Interviewer: How does a small helical binder grip a surface where greasy side chains lie among charged ones, most of them acidic? That is the problem at this site on an XRE family transcriptional regulator from Enterobacterales.

The target is: MKQQPRDLVQNITQPDDNLFSELGFSDGEAARLQAESDREIALLINMKKQMMTEIAQWMQAQAIRQVDAAAIMHISRPRVSDVVNLKTEKFTLDALIGMATSIGKKVHLVVE

The starting minibinder is: SDAYSELVEFLKQNPLSSKQLEEVWEIYFGKMIKQGYSSDAIDRYEIDMKNLIKKVREAEEAQ

Folding the sequences together gives this model.
């Protein structure tokens, strides 16, 4: 079960975290726009995590050492460690797609 | 100074068209890259700007 560390408590709640509020939108409209942005960001981060998890699972299933994974994906060993630790902030989705392709994964875009 | 703070301050002081907002974002995106912003931060700000531009464009088309 996931533990909730104190550093995950709402210590980032600040009055001007909402760009749309800063720009003078009404409270209702700013909240609506922020929620739309938050949803889109969450989807992007989830896609990054999915890709990083697939790469990490490939390493485990094939007993691939980090040094060998780095060579296959043409990245540094610290970047492989960042993938394994789900450091989404270190990667674009484009970079993760290229890495997955390098290890032989077939990546398909599904738009509904 | 911090690129995001500059961007927000610029937007507060200047009413811009949707086209001008696109141009301004291109400039500040470049500044954020040079200042070493994380991918997640840049993605957040790009998504926020996209939704702002969309809102402004909708208002322009309703004229």
């Amino acid at each position: 079960m996931k533990q909730q560390p104190r550093d995950l408590v709402q210590n980032i709640t600040q009055p001007d975290d909402n760009l749309f509020s800063e720009l003078g939108f009404s409270d209702g409209e700013a909240a609506r726009l922020q929620a739309e942005s938050d949803r889109e960001i969450a989807l992007l981060i989830n896609m990054k995590k999915q890709m990083m998890t697939e790469i990490a699972q490939w390493m485990q299933a094939q007993a691939i050492r980090q040094v060998d994974a780095a060579a296959i994906m043409h990245i540094s060993r610290p970047r492989v460690s960042d993938v394994v630790n789900l450091k989404t902030e270190k990667f674009t989705l484009d970079a993760l797609i290229g890495m997955a392709t390098s290890i032989g994964k077939k990546v398909h875009l599904v738009v509904e | 100074s911090d690129a995001y703070s500059e961007l927000v301050e610029f937007l507060k002081q200047n009413p811009l068209s949707s086209k001008q907002l696109e141009e301004v974002w291109e400039i500040y995106f470049g500044k954020m890259i040079k200042q070493g912003y994380s991918s997640d931060a840049i993605d957040r700000y790009e998504i926020d700007m996209k939704n702002l531009i969309k809102k402004v464009r909708e208002a322009e088309e309703a004229q």

Designer: Every structure and binding outcome here is a computational prediction, not a measurement.

Interviewer: Should the first step, Arg44Asn+Lys50Met in the binder, be considered a gain of binding?

Designer: No, predicted binding falls sharply. These helix 3 residues form salt bridges with target Asp38 and Glu40, and their neutral replacements leave no reliable pose. Losing those charge pairs may explain it.

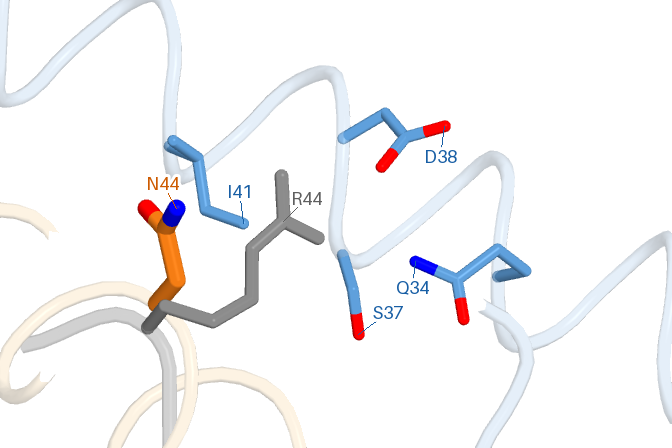
Arg44Asn beside target Asp38 and Ile41, with the old side chain gray, the new one orange and target residues blue. Each close-up shows one of several predicted models, with close polar atoms joined by dashes; the discussion ignores those that don't recur across predictions.

Interviewer: Is binding gained or reduced with Leu11Phe+Asp48Tyr+Asn51Asp?

Designer: Greatly reduced in the prediction, with no dependable placement. Originally Leu11 rests on target Leu23, while Asp48 and Asn51 hydrogen-bond to target Ser37. An acid at 51 might repel target Glu36 and Glu40.

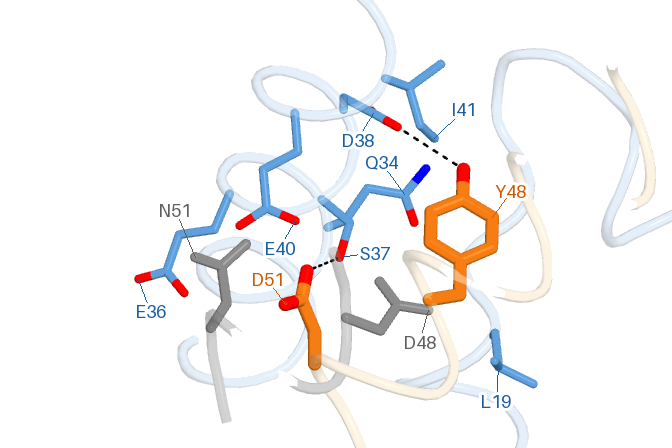
Asp48Tyr+Asn51Asp near target Glu36, Ser37 and Glu40.

Interviewer: How does Val8Ile+Leu11Lys stack up against the current lead?

Designer: Far behind in predicted binding. In helix 1, Val8 touches target Glu22 and Leu11 touches target Leu23. The variant's position is uncertain, but lysine plausibly suits that greasy leucine poorly.

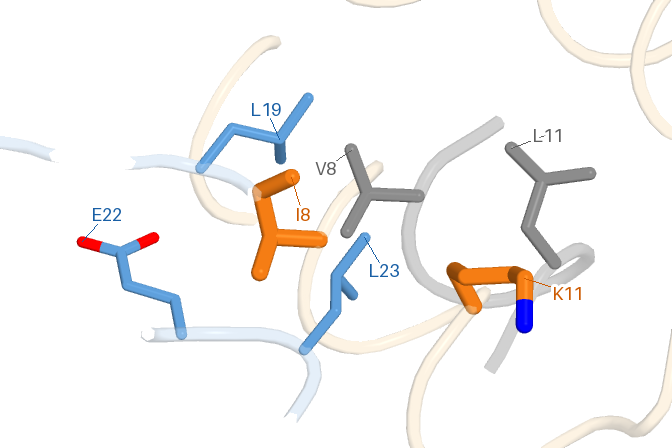
Val8Ile+Leu11Lys near target Leu19, Glu22 and Leu23.

Interviewer: Does Lys12Gln+Leu52Val count as a gain?

Designer: No, predicted binding is about level, so the starting design stays. Position 12 trades its salt bridge with target Glu22 for a hydrogen bond to that residue's backbone. Val52 keeps target Leu23 and exchanges target Phe25 for Phe20. New packing elsewhere may offset any loss.

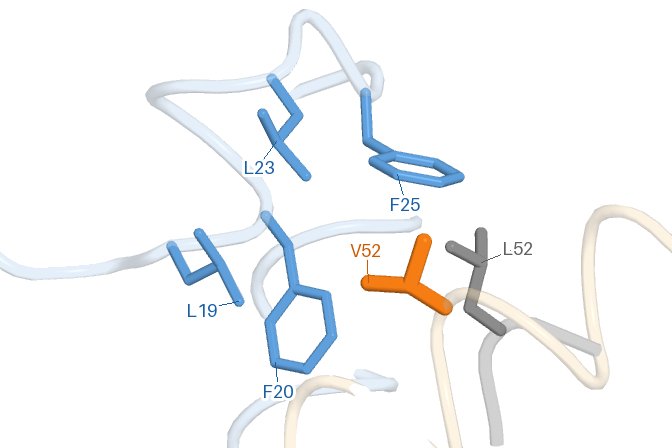
Leu52Val among target Phe20, Leu23 and Phe25.

Interviewer: Does Ile47Glu+Asn51Arg raise or lower binding?

Designer: It lowers predicted binding steeply, leaving no trustworthy pose. Ile47 lies against target Ser37, Glu40 and Ile41, where glutamate could face repulsion. Arginine may also be too long to reproduce Asn51's hydrogen bonds.

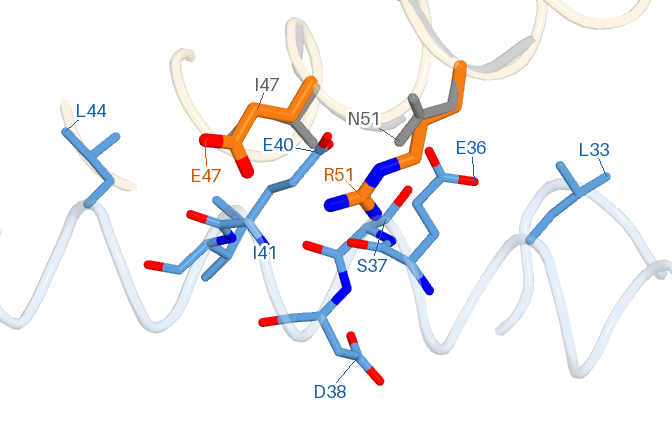
Ile47Glu+Asn51Arg overlaid on the earlier design's pose, near target Ser37, Glu40 and Ile41.

Interviewer: Where does Asp48His+Asn51Ser stand against the current lead?

Designer: Behind it, as computed. His48 only grazes the target, losing the hydrogen bond to target Ser37. Ser51 touches target Phe20 but gives up bonds to target Ser37 and Glu40, so a thinner polar network is a likely cause.

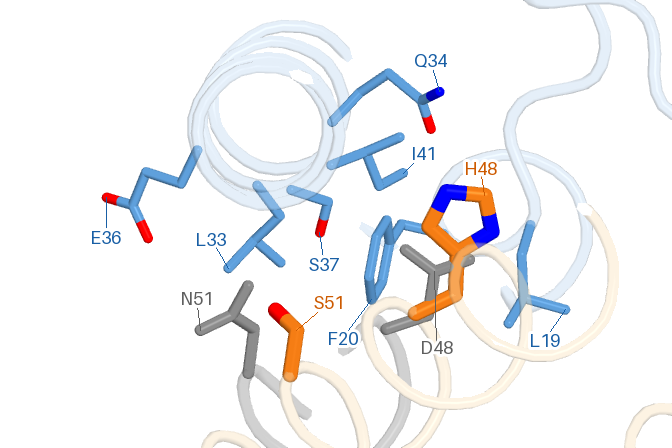
Asp48His+Asn51Ser near target Phe20, Glu36 and Ser37.

Interviewer: Is Arg44Tyr+Ile47Leu+Asn51His a gain-of-binding variant?

Designer: Yes, the predicted gain is large, and it becomes the current lead. Tyr44 replaces a salt bridge with hydrogen bonds to target Gln34 and Asp38, while lying against target Ser37 and Ile41. Leu47 keeps target Glu40 and Ile41. His51 meets target Phe20 and hydrogen-bonds to target Glu36 and Glu40.

Rings with polar groups seem to suit this mixed surface, offering packing and hydrogen bonds together. The pose also shifts, however, and no single edit can take the credit.

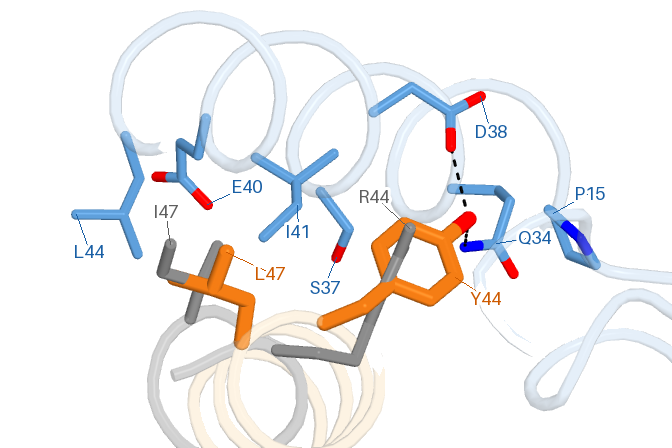
Arg44Tyr+Ile47Leu near target Gln34, Asp38, Glu40 and Ile41.

Interviewer: Is binding gained or reduced with Ser39Phe+Tyr44Arg?

Designer: Reduced, in the model. Arg44 restores the salt bridge with target Asp38 but lacks the bond to target Gln34. Phe39, in helix 3, adds packing yet forfeits serine's hydrogen bonds to target Lys48 and the target Phe91 backbone.

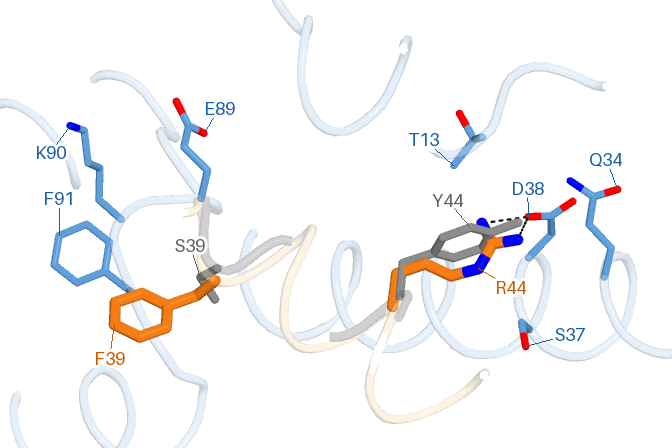
Ser39Phe+Tyr44Arg near target Gln34, Asp38, Glu89 and Phe91.

Interviewer: How does Ile33Val+Tyr44Lys+Lys55Ile compare with the current lead?

Designer: It is predicted far behind. Lys44 abandons tyrosine's contacts for a bond to the target Asp17 backbone. Ile55 still touches target Phe25 and Leu33 but cannot form the salt bridge with target Glu29. Position 33, in helix 2, makes no lasting contact either way.

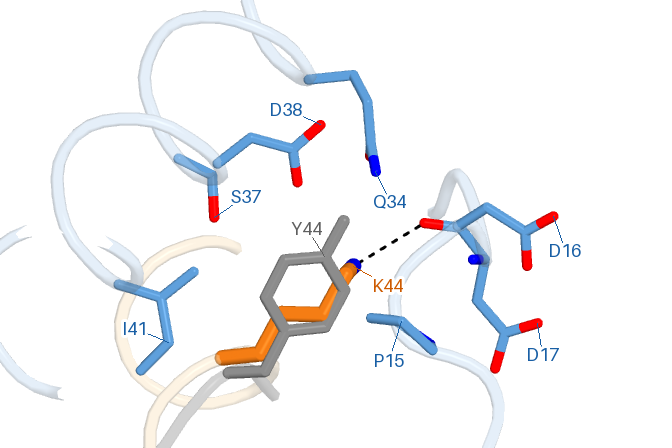
Tyr44Lys near target Asp17, Gln34 and Asp38.

Interviewer: Should Asp40Glu+Asp43Lys+His51Leu be considered a gain?

Designer: No, it loses predicted binding. Glu40 keeps the salt bridge to target Lys48, but reversing the charge at 43 removes a second one. Leu51 packs without histidine's hydrogen bonds, and binder Ser39 loses its bonds too.

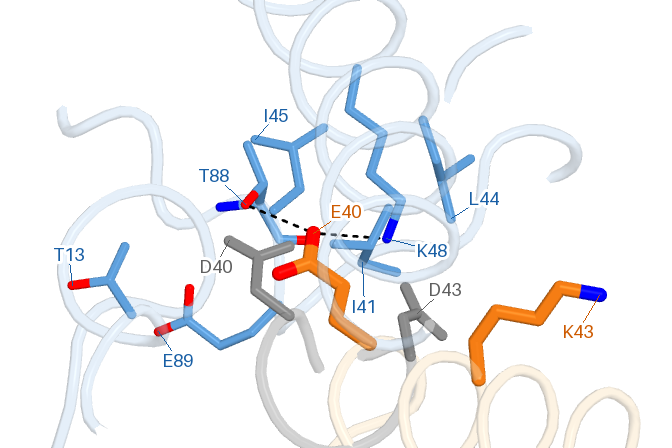
Asp40Glu+Asp43Lys near target Leu44, Lys48 and Thr88.

Interviewer: Does binding rise or fall with Tyr37Ile+Asp40Val?

Designer: Computed binding falls a long way. Valine retains only contact with target Glu89, losing aspartate's salt bridge to target Lys48 and hydrogen bond to target Thr88. That suggests a cause, though loop position 37 could matter even without steady target contact.

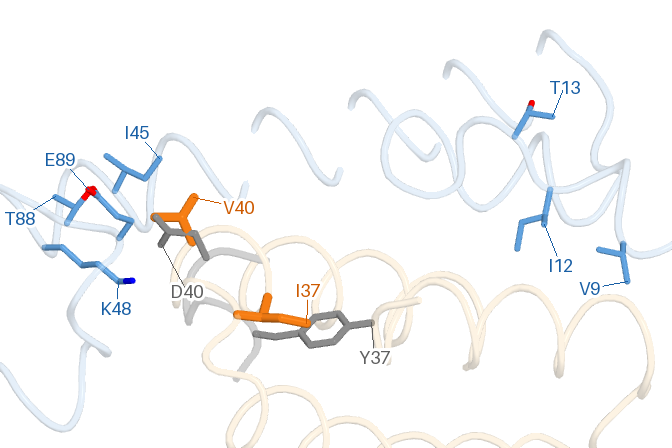
Tyr37Ile+Asp40Val near target Lys48, Thr88 and Glu89.

Interviewer: How does Leu11Tyr+Tyr44Ile+Tyr45Phe stack up?

Designer: Far behind the current lead, by prediction. Tyr11 still meets target Leu23. Ile44 touches target Arg6 and Ile41 but has no hydroxyl to bond with target Gln34 and Asp38, and Phe45 lets go of target Ile12.

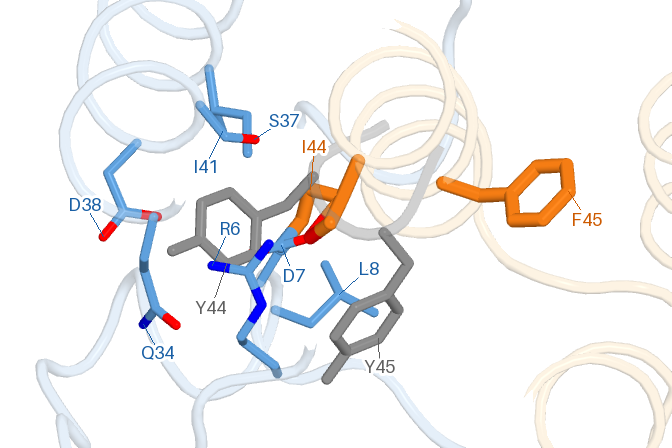
Tyr44Ile+Tyr45Phe near target Arg6, Gln34, Asp38 and Ile41.

Interviewer: Does Gln35Glu+Tyr37Phe count as a gain?

Designer: Yes, predicted binding improves, making this the current lead. Neither position 35 in helix 2 nor 37 in the loop holds steady contact with the target, before or after, so the contacts don't explain it.

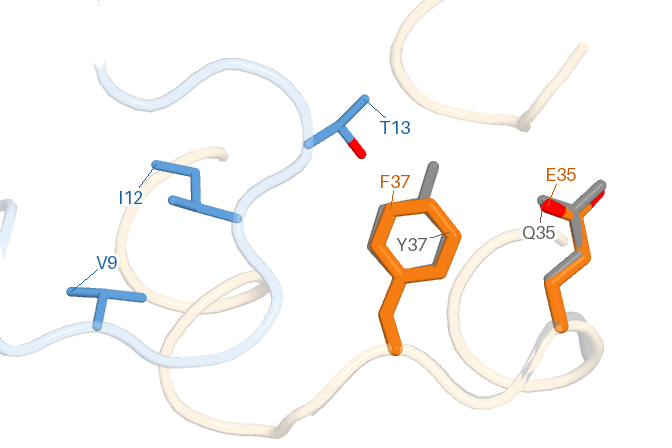
Gln35Glu+Tyr37Phe with target Val9, Ile12 and Thr13.

Interviewer: Is binding gained or reduced with Ser39Asn+Asp40Thr+Ala41Leu?

Designer: Reduced, as modelled. Asn39 keeps the backbone pairing with target Glu89, and Leu41 settles against target Val9. But both 39 and 40 lose their links to target Lys48, which the added packing apparently cannot replace.

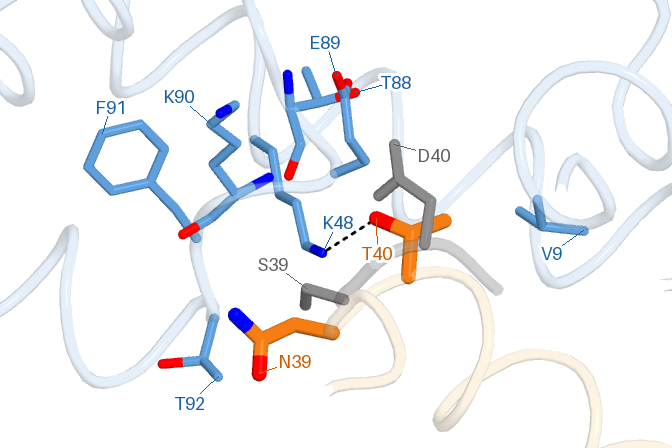
Ser39Asn+Asp40Thr near target Lys48, Glu89 and Phe91.

Interviewer: Where does Lys12Arg+Asp40Glu+Asp48Glu stand?

Designer: Behind the current lead in predicted binding. Arg12 loses the salt bridge to target Glu22, and Glu48 loses hydrogen bonds to target Gln34 and Ser37, while binder Glu40 keeps most contacts. All charges are preserved, so length and shape probably matter.

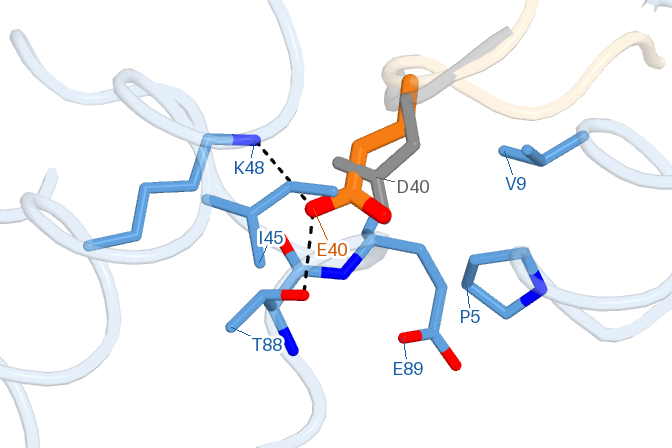
Asp40Glu near target Ile45, Lys48 and Thr88.

Interviewer: Is Leu11Gln+Lys12Gln+Ala41Val a gain-of-binding variant?

Designer: No, the predicted loss is large, and no convincing pose emerges. Lys12Gln is tolerated in an earlier pairing, and Ala41 only brushes the target. Suspicion therefore falls on replacing Leu11, against target Leu23, with a polar residue, though this step doesn't isolate it.

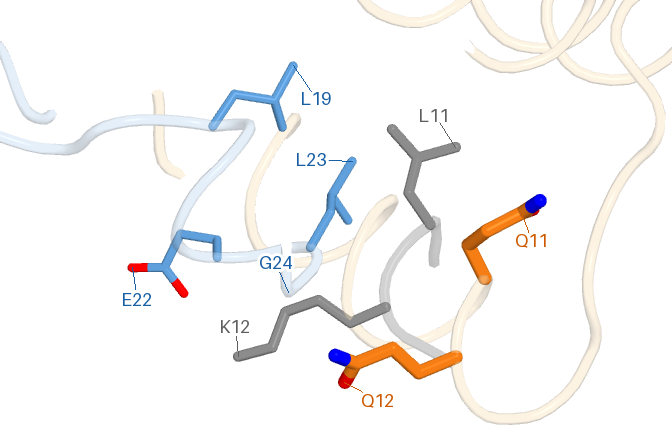
Leu11Gln+Lys12Gln overlaid on the earlier design's pose, near target Glu22 and Leu23.

Interviewer: Does Ser39Phe+Asp40Tyr+Tyr44Lys raise or lower binding?

Designer: It lowers predicted binding greatly. The rings at 39 and 40 find packing but lose the polar links to target Lys48. Lys44 merely skims the patch where tyrosine packs and hydrogen-bonds.

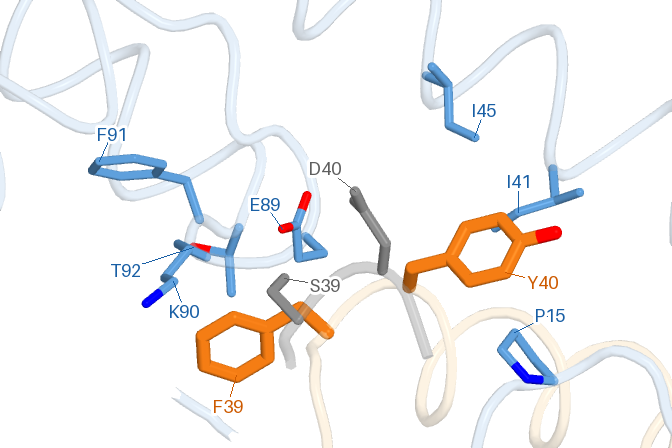
Ser39Phe+Asp40Tyr near target Ile45, Glu89 and Phe91.

Interviewer: How does Asp40Gln+Asp48Phe compare with the current lead?

Designer: Far behind in the prediction, with its placement unresolved. Neutral glutamine cannot replace the salt bridge to target Lys48, and phenylalanine cannot supply Asp48's hydrogen bonds to target Gln34 and Ser37. Either could contribute.

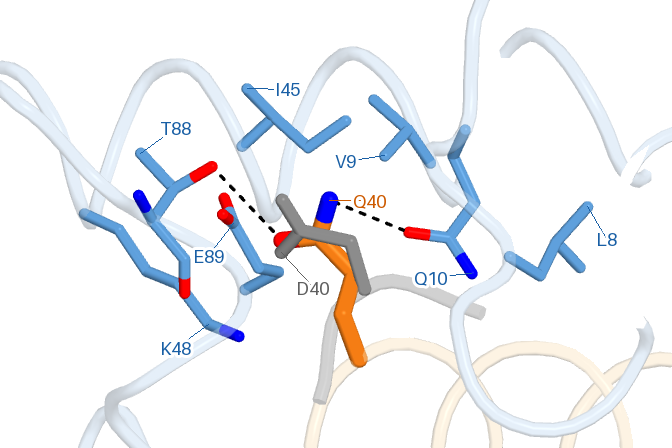
Asp40Gln near target Lys48, Thr88 and Glu89.

Interviewer: Which design is best overall?

Designer: The one carrying Gln35Glu+Tyr37Phe+Arg44Tyr+Ile47Leu+Asn51His. Its interface is modelled with confidence, and its predicted binding is far better than the start's.

Its sequence is: SDAYSELVEFLKQNPLSSKQLEEVWEIYFGKMIKEGFSSDAIDYYELDMKHLIKKVREAEEAQ

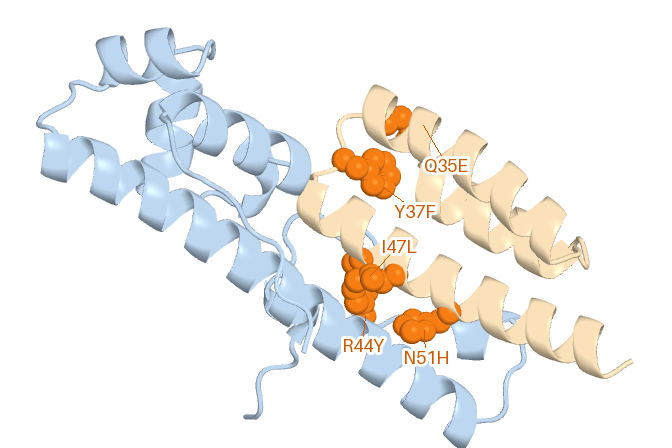
The whole final complex, with the target pale blue, the binder pale orange and side chains that differ from the start as orange spheres.

Interviewer: What does this target want from a binder?

Designer: The predictions favor an interface carried mainly by helix 3. At one end, short polar Ser39 and acidic Asp40 and Asp43 engage target Lys48. Along the middle, they favor hydrogen-bonding rings at 44 and 51, aliphatic Leu47 against target Ile41, Tyr45 against target Ile12, and a short acid at 48. Hydrophobic Leu11 and Leu52 cover target Leu23, while Lys12 and Lys55 pair with target Glu22 and Glu29. Glu35 and Phe37 in the binder are favored together, for unclear reasons.

The predictions argue against polar residues at 11, an uncharged residue at 40, replacing Tyr44 or Asp48, and trading hydrogen bonds for bulk alone. Because every step combines edits, these preferences for individual positions remain inferences.